# Fitting a minibinder to the helices of SarZ

This site mixes oily and charged chemistry: methionines, leucines and aromatic rings lie among acidic and basic side chains, so a binder must cover nonpolar surface without stranding charges away from water. The target is SarZ, an HTH-type transcriptional regulator from Bacillota.

Target sequence: MTSNDLNQMRKEMCYLFYITSKEVVNIFNKHLKELDISFPNYIVLLYIENERPIFIKTLCDELYLDSGTISPIIKRLEKKELIERIRTADDERRVKVRLTDKGLELKKKFARVSEEVIQQFNMKTEDSIEYLQILRTFAEKNIYSKNDEVKS

The 90-residue starting binder: SPMLRRILRFLKRLLEIIEKKIEKYRENGIEVPEELIKIYEQIKRVYDELDEFISGGDEGNKPELIGILQKILAALMRAYDYFEKNPEDQ

A model of the two together, with the target as the first chain:
């Protein structure tokens, strides 16, 4: 295998990662349309619970999003009455969020959405497990490891 | 689709490269690394799936296509990791 072959492999991997991620988002959005939320709304709501408020900074850290990206999402979810803001007494700039009752009821439908989306990919269970393991390895090597290095 | 056929041609080239390497191990009486065999089989499976999808003429079934492309990505990531760690097999 030549240096050109390795370079071509990297290019195809980058292309496939971009295209498949974009199209997964598109498929989710079609299923989420009946819930009147977008894929970014869905992802953020996955990490917000009713009984345990979470700091917005924690959401940023868990989702690898900066504040400029997450703030419009939080504002939209609040406007839709799916979440509510909770101010902490020790730092007015540190805000927690939690699901409203409306948000909790919407989130109960998420298991069906993810199931329907995954069924459309026509993947056998063993393929799904192997794919998940590869994604975990990729994240550990390239996302979590690099994020720790940048913070130093 | 020209993009799908480009990917299919690259998978075929990769299979041919791996086949030649496996043949070289066997000609020298050296046991073929099991991971290399598994990578070959995985690439062969996704090559056949993509080839069948293109030949079936239903390229409008986007969710099925995306599933195939995700499997191809996984196969390429596994192959790339192997060849980075085993430069003698490049």
């Amino acid at each position: 295998m030549t240096s050109n072959d390795l370079n071509q492999m990297r290019k195809e991997m980058c292309y496939l990662f971009y295209i498949t991620s974009k199209e997964v988002v598109n498929i989710f959005n079609k299923h989420l349309k009946e819930l009147d939320i977008s894929f970014p709304n869905y992802i953020v709501l996955l990490y917000i619970e009713n009984e345990r408020p979470i700091f917005i900074k924690t959401l940023c850290d868990e989702l690898y999003l900066d504040s400029g990206t997450i703030s419009p999402i939080i504002k939209r979810l609040e406007k839709k009455e799916l979440i509510e803001r909770i101010r902490t007494a020790d730092d007015e700039r540190r805000v927690k969020v939690r699901l409203t009752d409306k948000g909790l009821e919407l989130k109960k439908k998420f298991a069906r959405v993810s199931e329907e989306v995954i069924q459309q990919f026509n993947m056998k269970t063993e393929d799904s497990i192997e794919y998940l393991q590869i994604l975990r390895t990729f994240a550990e090597k390239n996302i979590y490891s690099k994020n720790d290095e940048v913070k130093s | 689709s020209p993009m799908l056929r480009r990917i299919l041609r690259f998978l075929k080239r990769l299979l041919e490269i791996i086949e030649k390497k496996i043949e070289k191990y066997r000609e020298n009486g050296i046991e073929v690394p099991e991971e290399l065999i598994k990578i070959y089989e995985q690439i062969k499976r996704v090559y056949d799936e993509l080839d069948e999808f293109i030949s079936g003429g239903d390229e409008g079934n986007k969710p099925e296509l995306i599933g195939i492309l995700q499997k191809i990505l996984a196969a390429l990531m596994r192959a790339y990791d192997y060849f980075e760690k085993n430069p003698e097999d490049q």

Every structure and every effect on binding here is computed, not measured. The binder initially meets SarZ mainly through its first and third helices. Each round edits the best design so far, called the reference.

## Round 1

Is leucine in place of Gln42 expected to raise or lower binding?

Raise it, most likely, and the edit joins the reference. On the binder's second helix, glutamine only grazes target Glu130 and leucine has no lasting partner, so the contacts leave this gain unexplained.

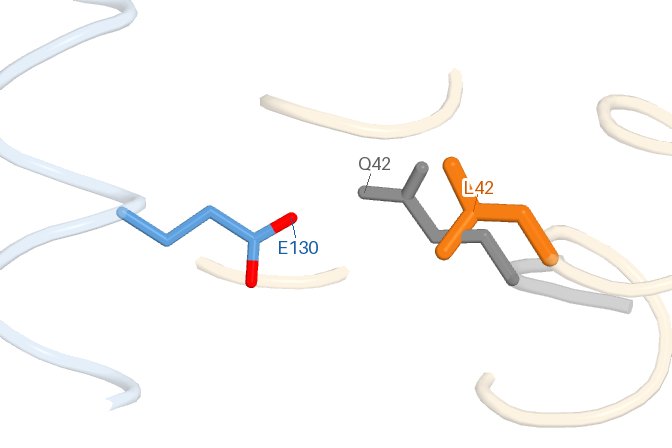
Leucine (orange) in place of Gln42 (gray), with target Glu130 in blue. Here and below, any dashes link polar atoms that lie close in one sampled model; the text goes by what most predictions agree on, which may be fewer bonds.

## Round 2

Can I order alanine in place of Pro63 without losing binding?

Yes, predicted binding holds steady, and the reference stays. Both side chains rest against target Gln120 from the third helix, suggesting that the proline ring is dispensable here.

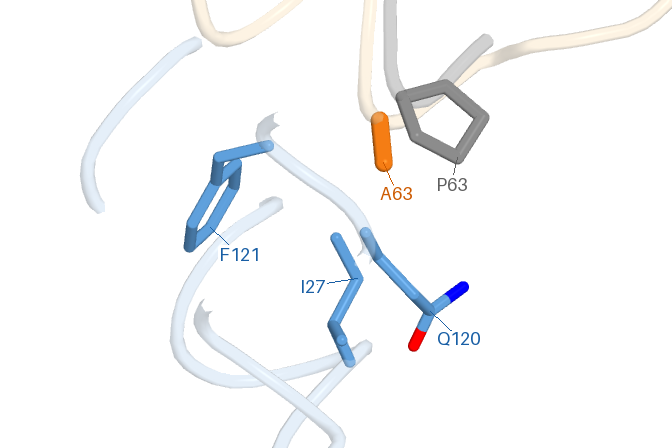
Alanine in place of Pro63, with target Ile27, Gln120 and Phe121.

## Round 3

Would isoleucine in place of Gln70 compromise the binder's hold?

Unlikely; the predicted hold tightens greatly, and the edit is kept. This third-helix position still meets target Thr20 but leaves target Tyr131. The second helix now engages: binder Leu42 touches target Glu130 and makes a backbone hydrogen bond to Tyr131, while binder Lys38 forms a salt bridge with Glu130. A compact nonpolar side chain may suit this spot better than an amide, letting the neighboring helix settle.

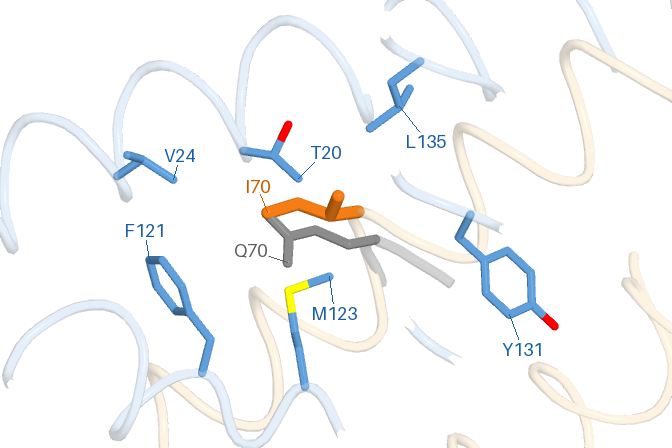
Isoleucine in place of Gln70, with target Thr20, Val24 and Tyr131.

## Round 4

Does alanine in place of Ile70 make a stronger binder, a weaker one, or no change?

A much weaker one, by prediction, so Ile70 stays. Alanine hardly reaches target Thr20, and the second helix loses links to target Glu130 and Tyr131. Being nonpolar is apparently insufficient without bulk.

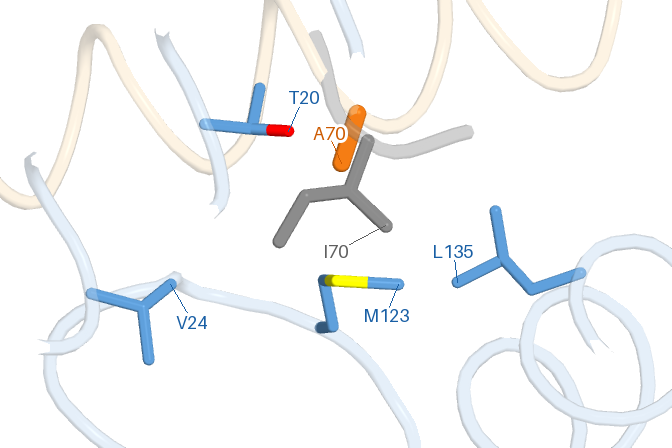
Alanine in place of Ile70, with target Thr20, Val24, Met123 and Leu135.

## Round 5

Would binding rise or fall with arginine in place of Glu64, methionine in place of Ile70 and alanine in place of Met77?

It is predicted to fall sharply, and the reference stands. Arg64 loses a backbone hydrogen bond with target Gln120. Ala77 trades target Met13, Leu135 and Phe138 for Ile134. Met70 reaches further, to target Phe121, Met123 and Tyr131, yet second-helix contacts break. No single edit can be blamed.

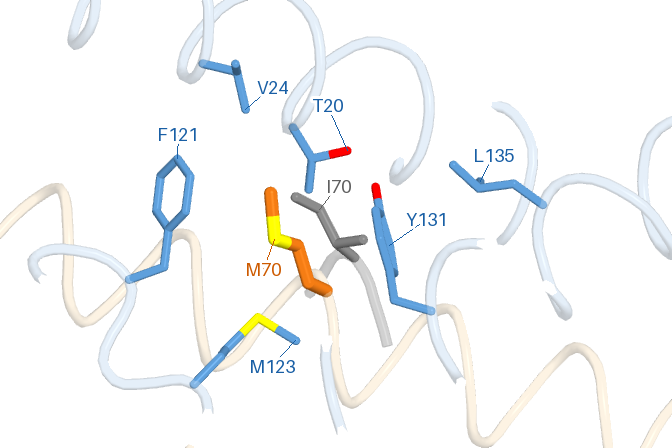
Methionine in place of Ile70, with target Thr20, Phe121, Met123 and Tyr131.

## Round 6

Is methionine in place of Glu84 safe to order?

Yes, binding is expected to stay level, and the reference is unchanged. Neither side chain, late in the third helix, keeps a target contact, which probably explains why removing the charge matters little.

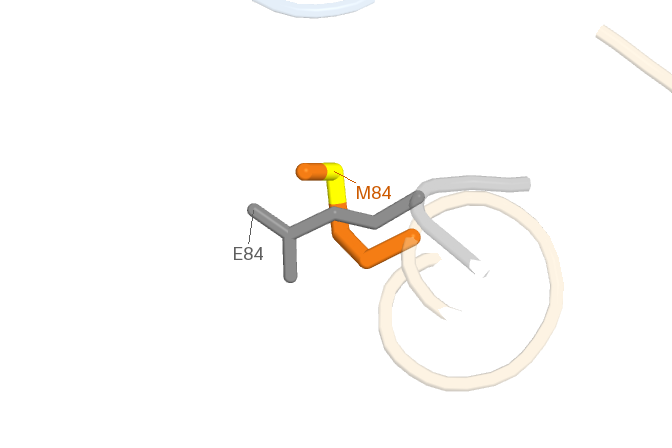
Methionine in place of Glu84, with no target residue near enough to show.

## Round 7

Would methionine in place of Phe10 loosen the binder's grip?

Yes, severely in the prediction, so Phe10 stays. Its ring, on the first helix, lies against target Gln8, Met9 and Glu12. With methionine the binder shifts, and this position meets target Glu12, Tyr15 and Leu16. Salt bridges from binder Arg6 to target Glu12 and binder Arg13 to target Asp5 disappear. The rigid ring may keep this helix in register.

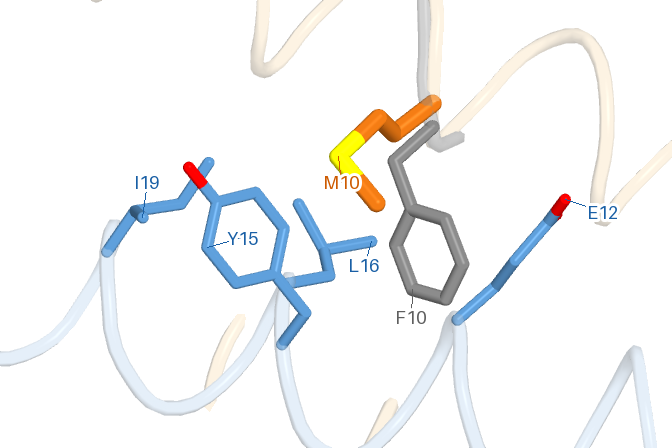
Methionine in place of Phe10, the old binder overlaid on the new pose, with target Glu12, Tyr15, Leu16 and Ile19.

## Round 8

Where does glutamate in place of Tyr80 belong: stronger, weaker or unchanged?

Unchanged, as modelled, and the reference keeps tyrosine. On the third helix, glutamate loses target Leu6 but still touches target Met9, Arg10 and Met13. The hydrogen bond to Arg10 becomes a salt bridge, perhaps compensating for the missing ring.

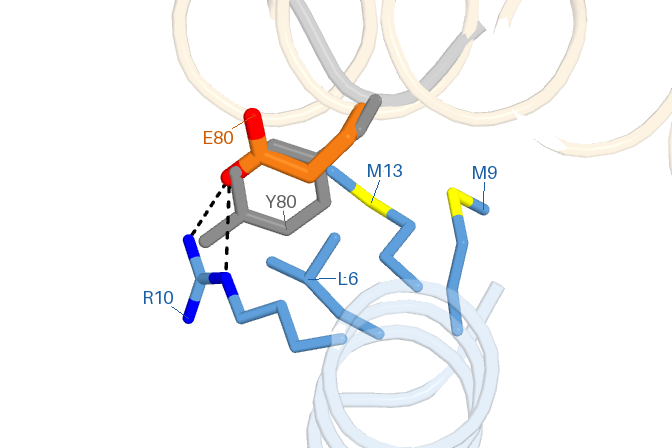
Glutamate in place of Tyr80, with target Leu6, Met9, Arg10 and Met13.

## Round 9

Should alanine in place of Arg13, tyrosine in place of Arg45 and valine in place of Ala74 raise or lower binding?

Lower it greatly, the prediction says, and none is kept. Arg13's salt bridge to target Asp5 goes, as do Arg45's to target Asp127 and Glu130. Val74 retains target Tyr131 and Ile134 but loses Leu135. Lost charge pairing and crowding are both plausible, but cannot be separated.

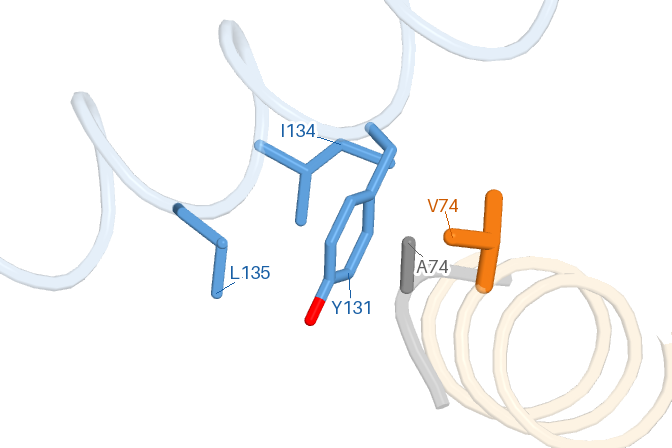
Valine in place of Ala74, with target Tyr131, Ile134 and Leu135.

## Round 10

Can I safely combine glutamate in place of Lys24, glutamate in place of Met77 and aspartate in place of Tyr80?

No, predicted binding drops steeply, and the reference stays. No reliable bound arrangement emerges, so the new contacts are unknown. In the reference, Lys24 has no stable target partner, while Met77 and Tyr80 cover largely oily surface around target Met13. Burying acids there could be costly, though no edit is isolated.

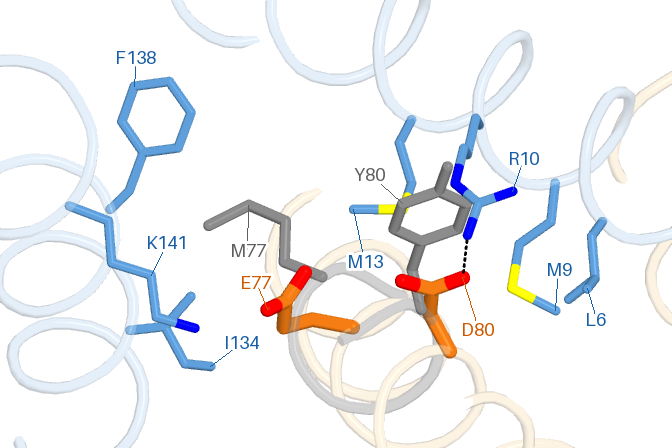
Aspartate in place of Tyr80 and glutamate in place of Met77, with target Arg10, Met13 and Phe138.

## Round 11

Would phenylalanine in place of Leu76 undermine the hold?

Unlikely; the computed hold is about the same, and Leu76 stays. From the third helix, the ring keeps target Met9 and Met13 and adds Glu12 and Leu16, while binder Phe10 loses Glu12. The contact may simply be redistributed.

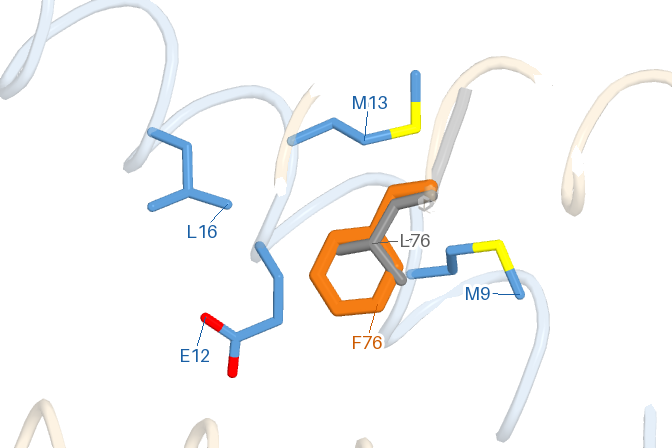
Phenylalanine in place of Leu76, with target Met9, Glu12, Met13 and Leu16.

## Round 12

Is the binder stronger, weaker or unchanged with isoleucine in place of Pro63?

Weaker, by prediction, so proline remains. Both touch target Ile27, Gln120 and Phe121, leaving no explanation in the contacts. Since alanine is tolerated in an earlier reference, branched bulk may be the difficulty.

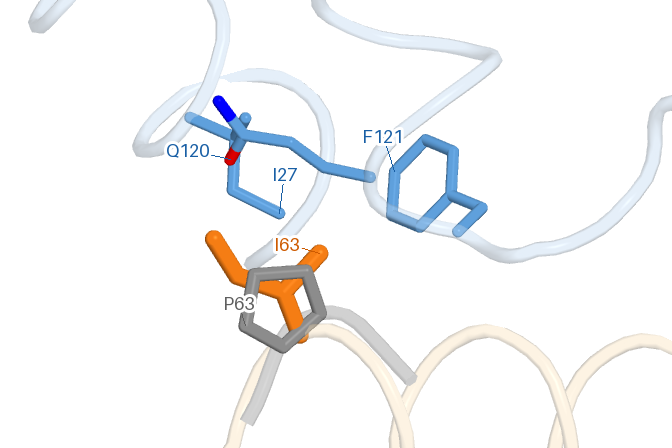
Isoleucine in place of Pro63, with target Ile27, Gln120 and Phe121.

## Round 13

Which way would valine in place of Glu64 move binding?

Down, according to the prediction, and the edit is dropped. The backbone-to-backbone hydrogen bond with target Gln120 gives way to glancing contact with target Gln120, Phe121 and Asn122. The effect is presumably indirect, perhaps because valine, a poorer helix former, alters the local backbone.

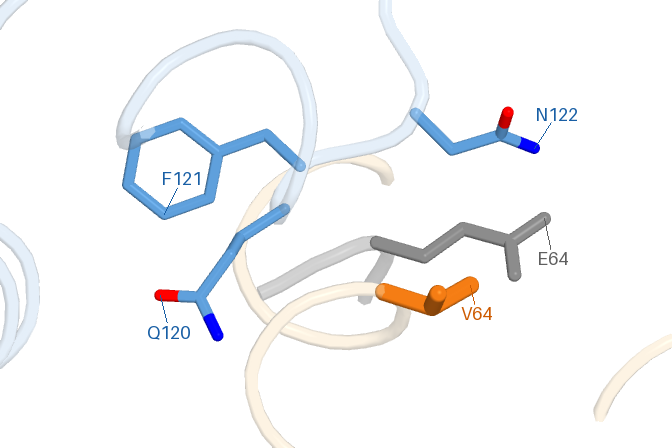
Valine in place of Glu64, with target Gln120, Phe121 and Asn122.

## Round 14

Can I order valine in place of Leu42 without worry?

No, expected binding falls a long way, so leucine stays. Leucine lies against target Glu130 and Tyr131, with a backbone hydrogen bond to the latter. Valine maintains none of this, and binder Lys38 loses its bridge to Glu130. The shorter side chain probably lacks the reach.

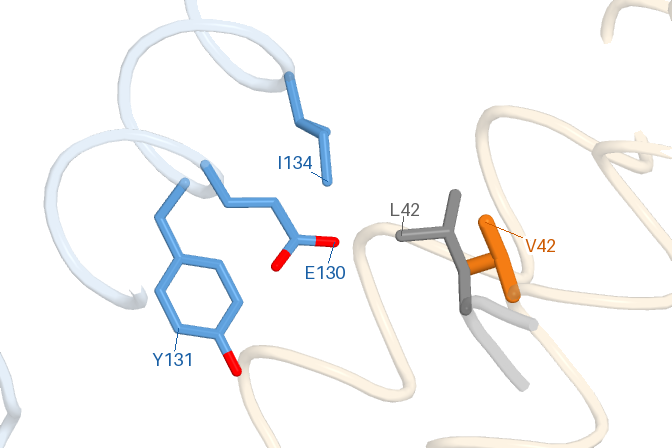
Valine in place of Leu42, with target Glu130, Tyr131 and Ile134.

## Round 15

Would alanine in place of Lys71 compromise the grip?

Yes, the modelled grip weakens, and lysine is retained. From the third helix it spans target Met123, Ser128 and Tyr131, whereas alanine meets only Tyr131. Binder Leu42 and Val46 also lose contacts. Lysine's long hydrocarbon stem seems to serve as packing material.

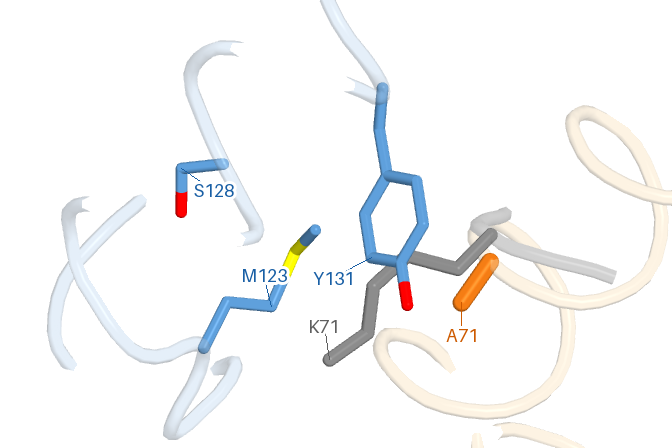
Alanine in place of Lys71, with target Met123, Ser128 and Tyr131.

## Round 16

Do leucine in place of Ile43, lysine in place of Glu64 and leucine in place of Ile70 leave binding stronger, weaker or unchanged?

Weaker, as computed, and the reference stands. Position 43 has no lasting target contact either way. Lys64 loses the backbone bond to target Gln120, and although Leu70 still meets target Thr20, second-helix links to target Glu130 and Tyr131 break. Each edit's share is unresolved.

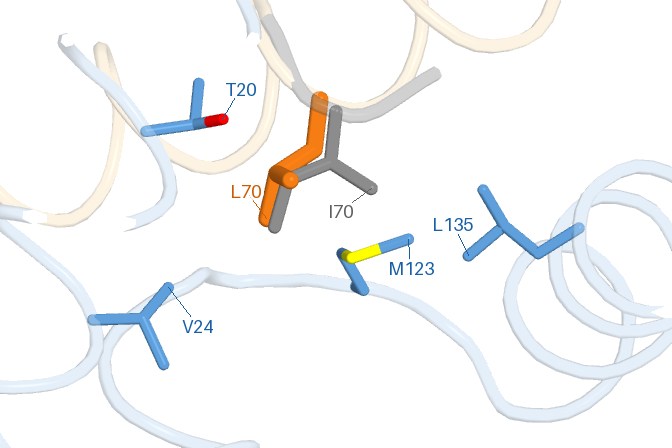
Leucine in place of Ile70, with target Thr20, Val24, Met123 and Leu135.

## Round 17

Is tyrosine in place of Leu42 expected to raise or lower binding?

Lower it, most likely, so leucine remains. Tyrosine touches target Glu130 but loses the packing and backbone hydrogen bond with target Tyr131. Its broad ring may have the reach without the shape.

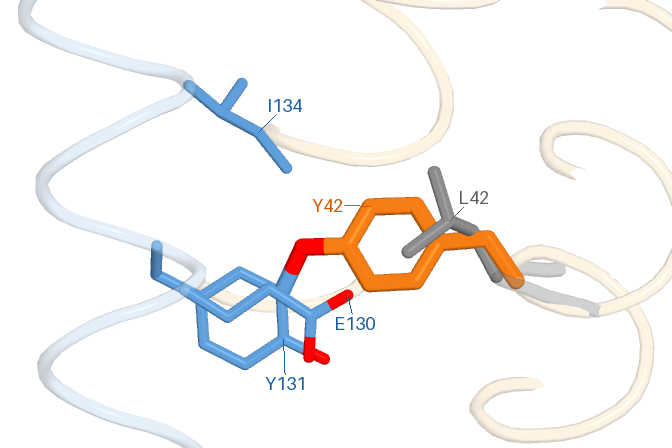
Tyrosine in place of Leu42, with target Glu130, Tyr131 and Ile134.

## Round 18

Can I order glutamine in place of Leu4, glutamate in place of Lys24 and isoleucine in place of Met77 without losing binding?

Yes, predicted binding improves, and all three enter the reference. Positions 4 and 24, on the first helix, have no stable target contact before or after. Ile77 keeps target Phe138 and exchanges target Met13 and Leu135 for Phe17. A branched side chain may fit these rings well, but the gain belongs to the set.

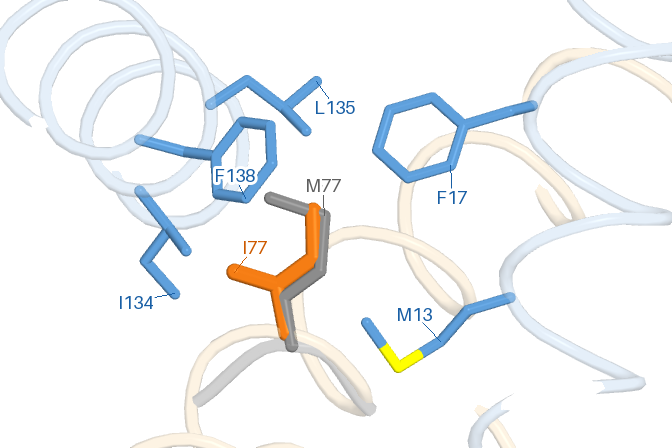
Isoleucine in place of Met77, with target Met13, Phe17, Leu135 and Phe138.

## Which design comes out best?

The round 18 design does, with predicted binding far better than the start. It carries glutamine in place of Leu4, glutamate in place of Lys24, leucine in place of Gln42, and isoleucine in place of both Gln70 and Met77.

Final sequence: SPMQRRILRFLKRLLEIIEKKIEEYRENGIEVPEELIKIYELIKRVYDELDEFISGGDEGNKPELIGILIKILAALIRAYDYFEKNPEDQ

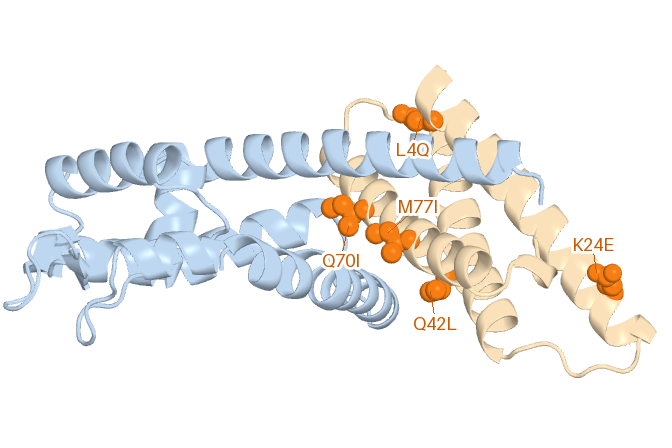
The final complex, with the target pale blue, the binder pale orange and the changed side chains as orange spheres.

## What does SarZ want from a binder?

The predictions favor nonpolar side chains of particular shapes: isoleucine at binder position 70 against target Thr20, leucine at 42 against target Glu130 and Tyr131, and phenylalanine at 10 against target Gln8 and Met9. They also favor long Lys71 over alanine, and Glu64 over valine. With less certainty, because the edits come in groups, they favor a sizable hydrophobe at binder position 77 near target Phe138, and arginines at 13 and 45 facing the target's acids.

Binder positions 76, 80 and 84 tolerate phenylalanine, glutamate and methionine respectively, without predicted gain. The predictions advise against shrinking 42, 70 or 71, placing tyrosine at 42, isoleucine at 63 or methionine at 10, and, tentatively, making both 77 and 80 acidic. Many designs predicted to bind less well lose second-helix contacts with target Glu130 and Tyr131, so those deserve a check even after an edit elsewhere.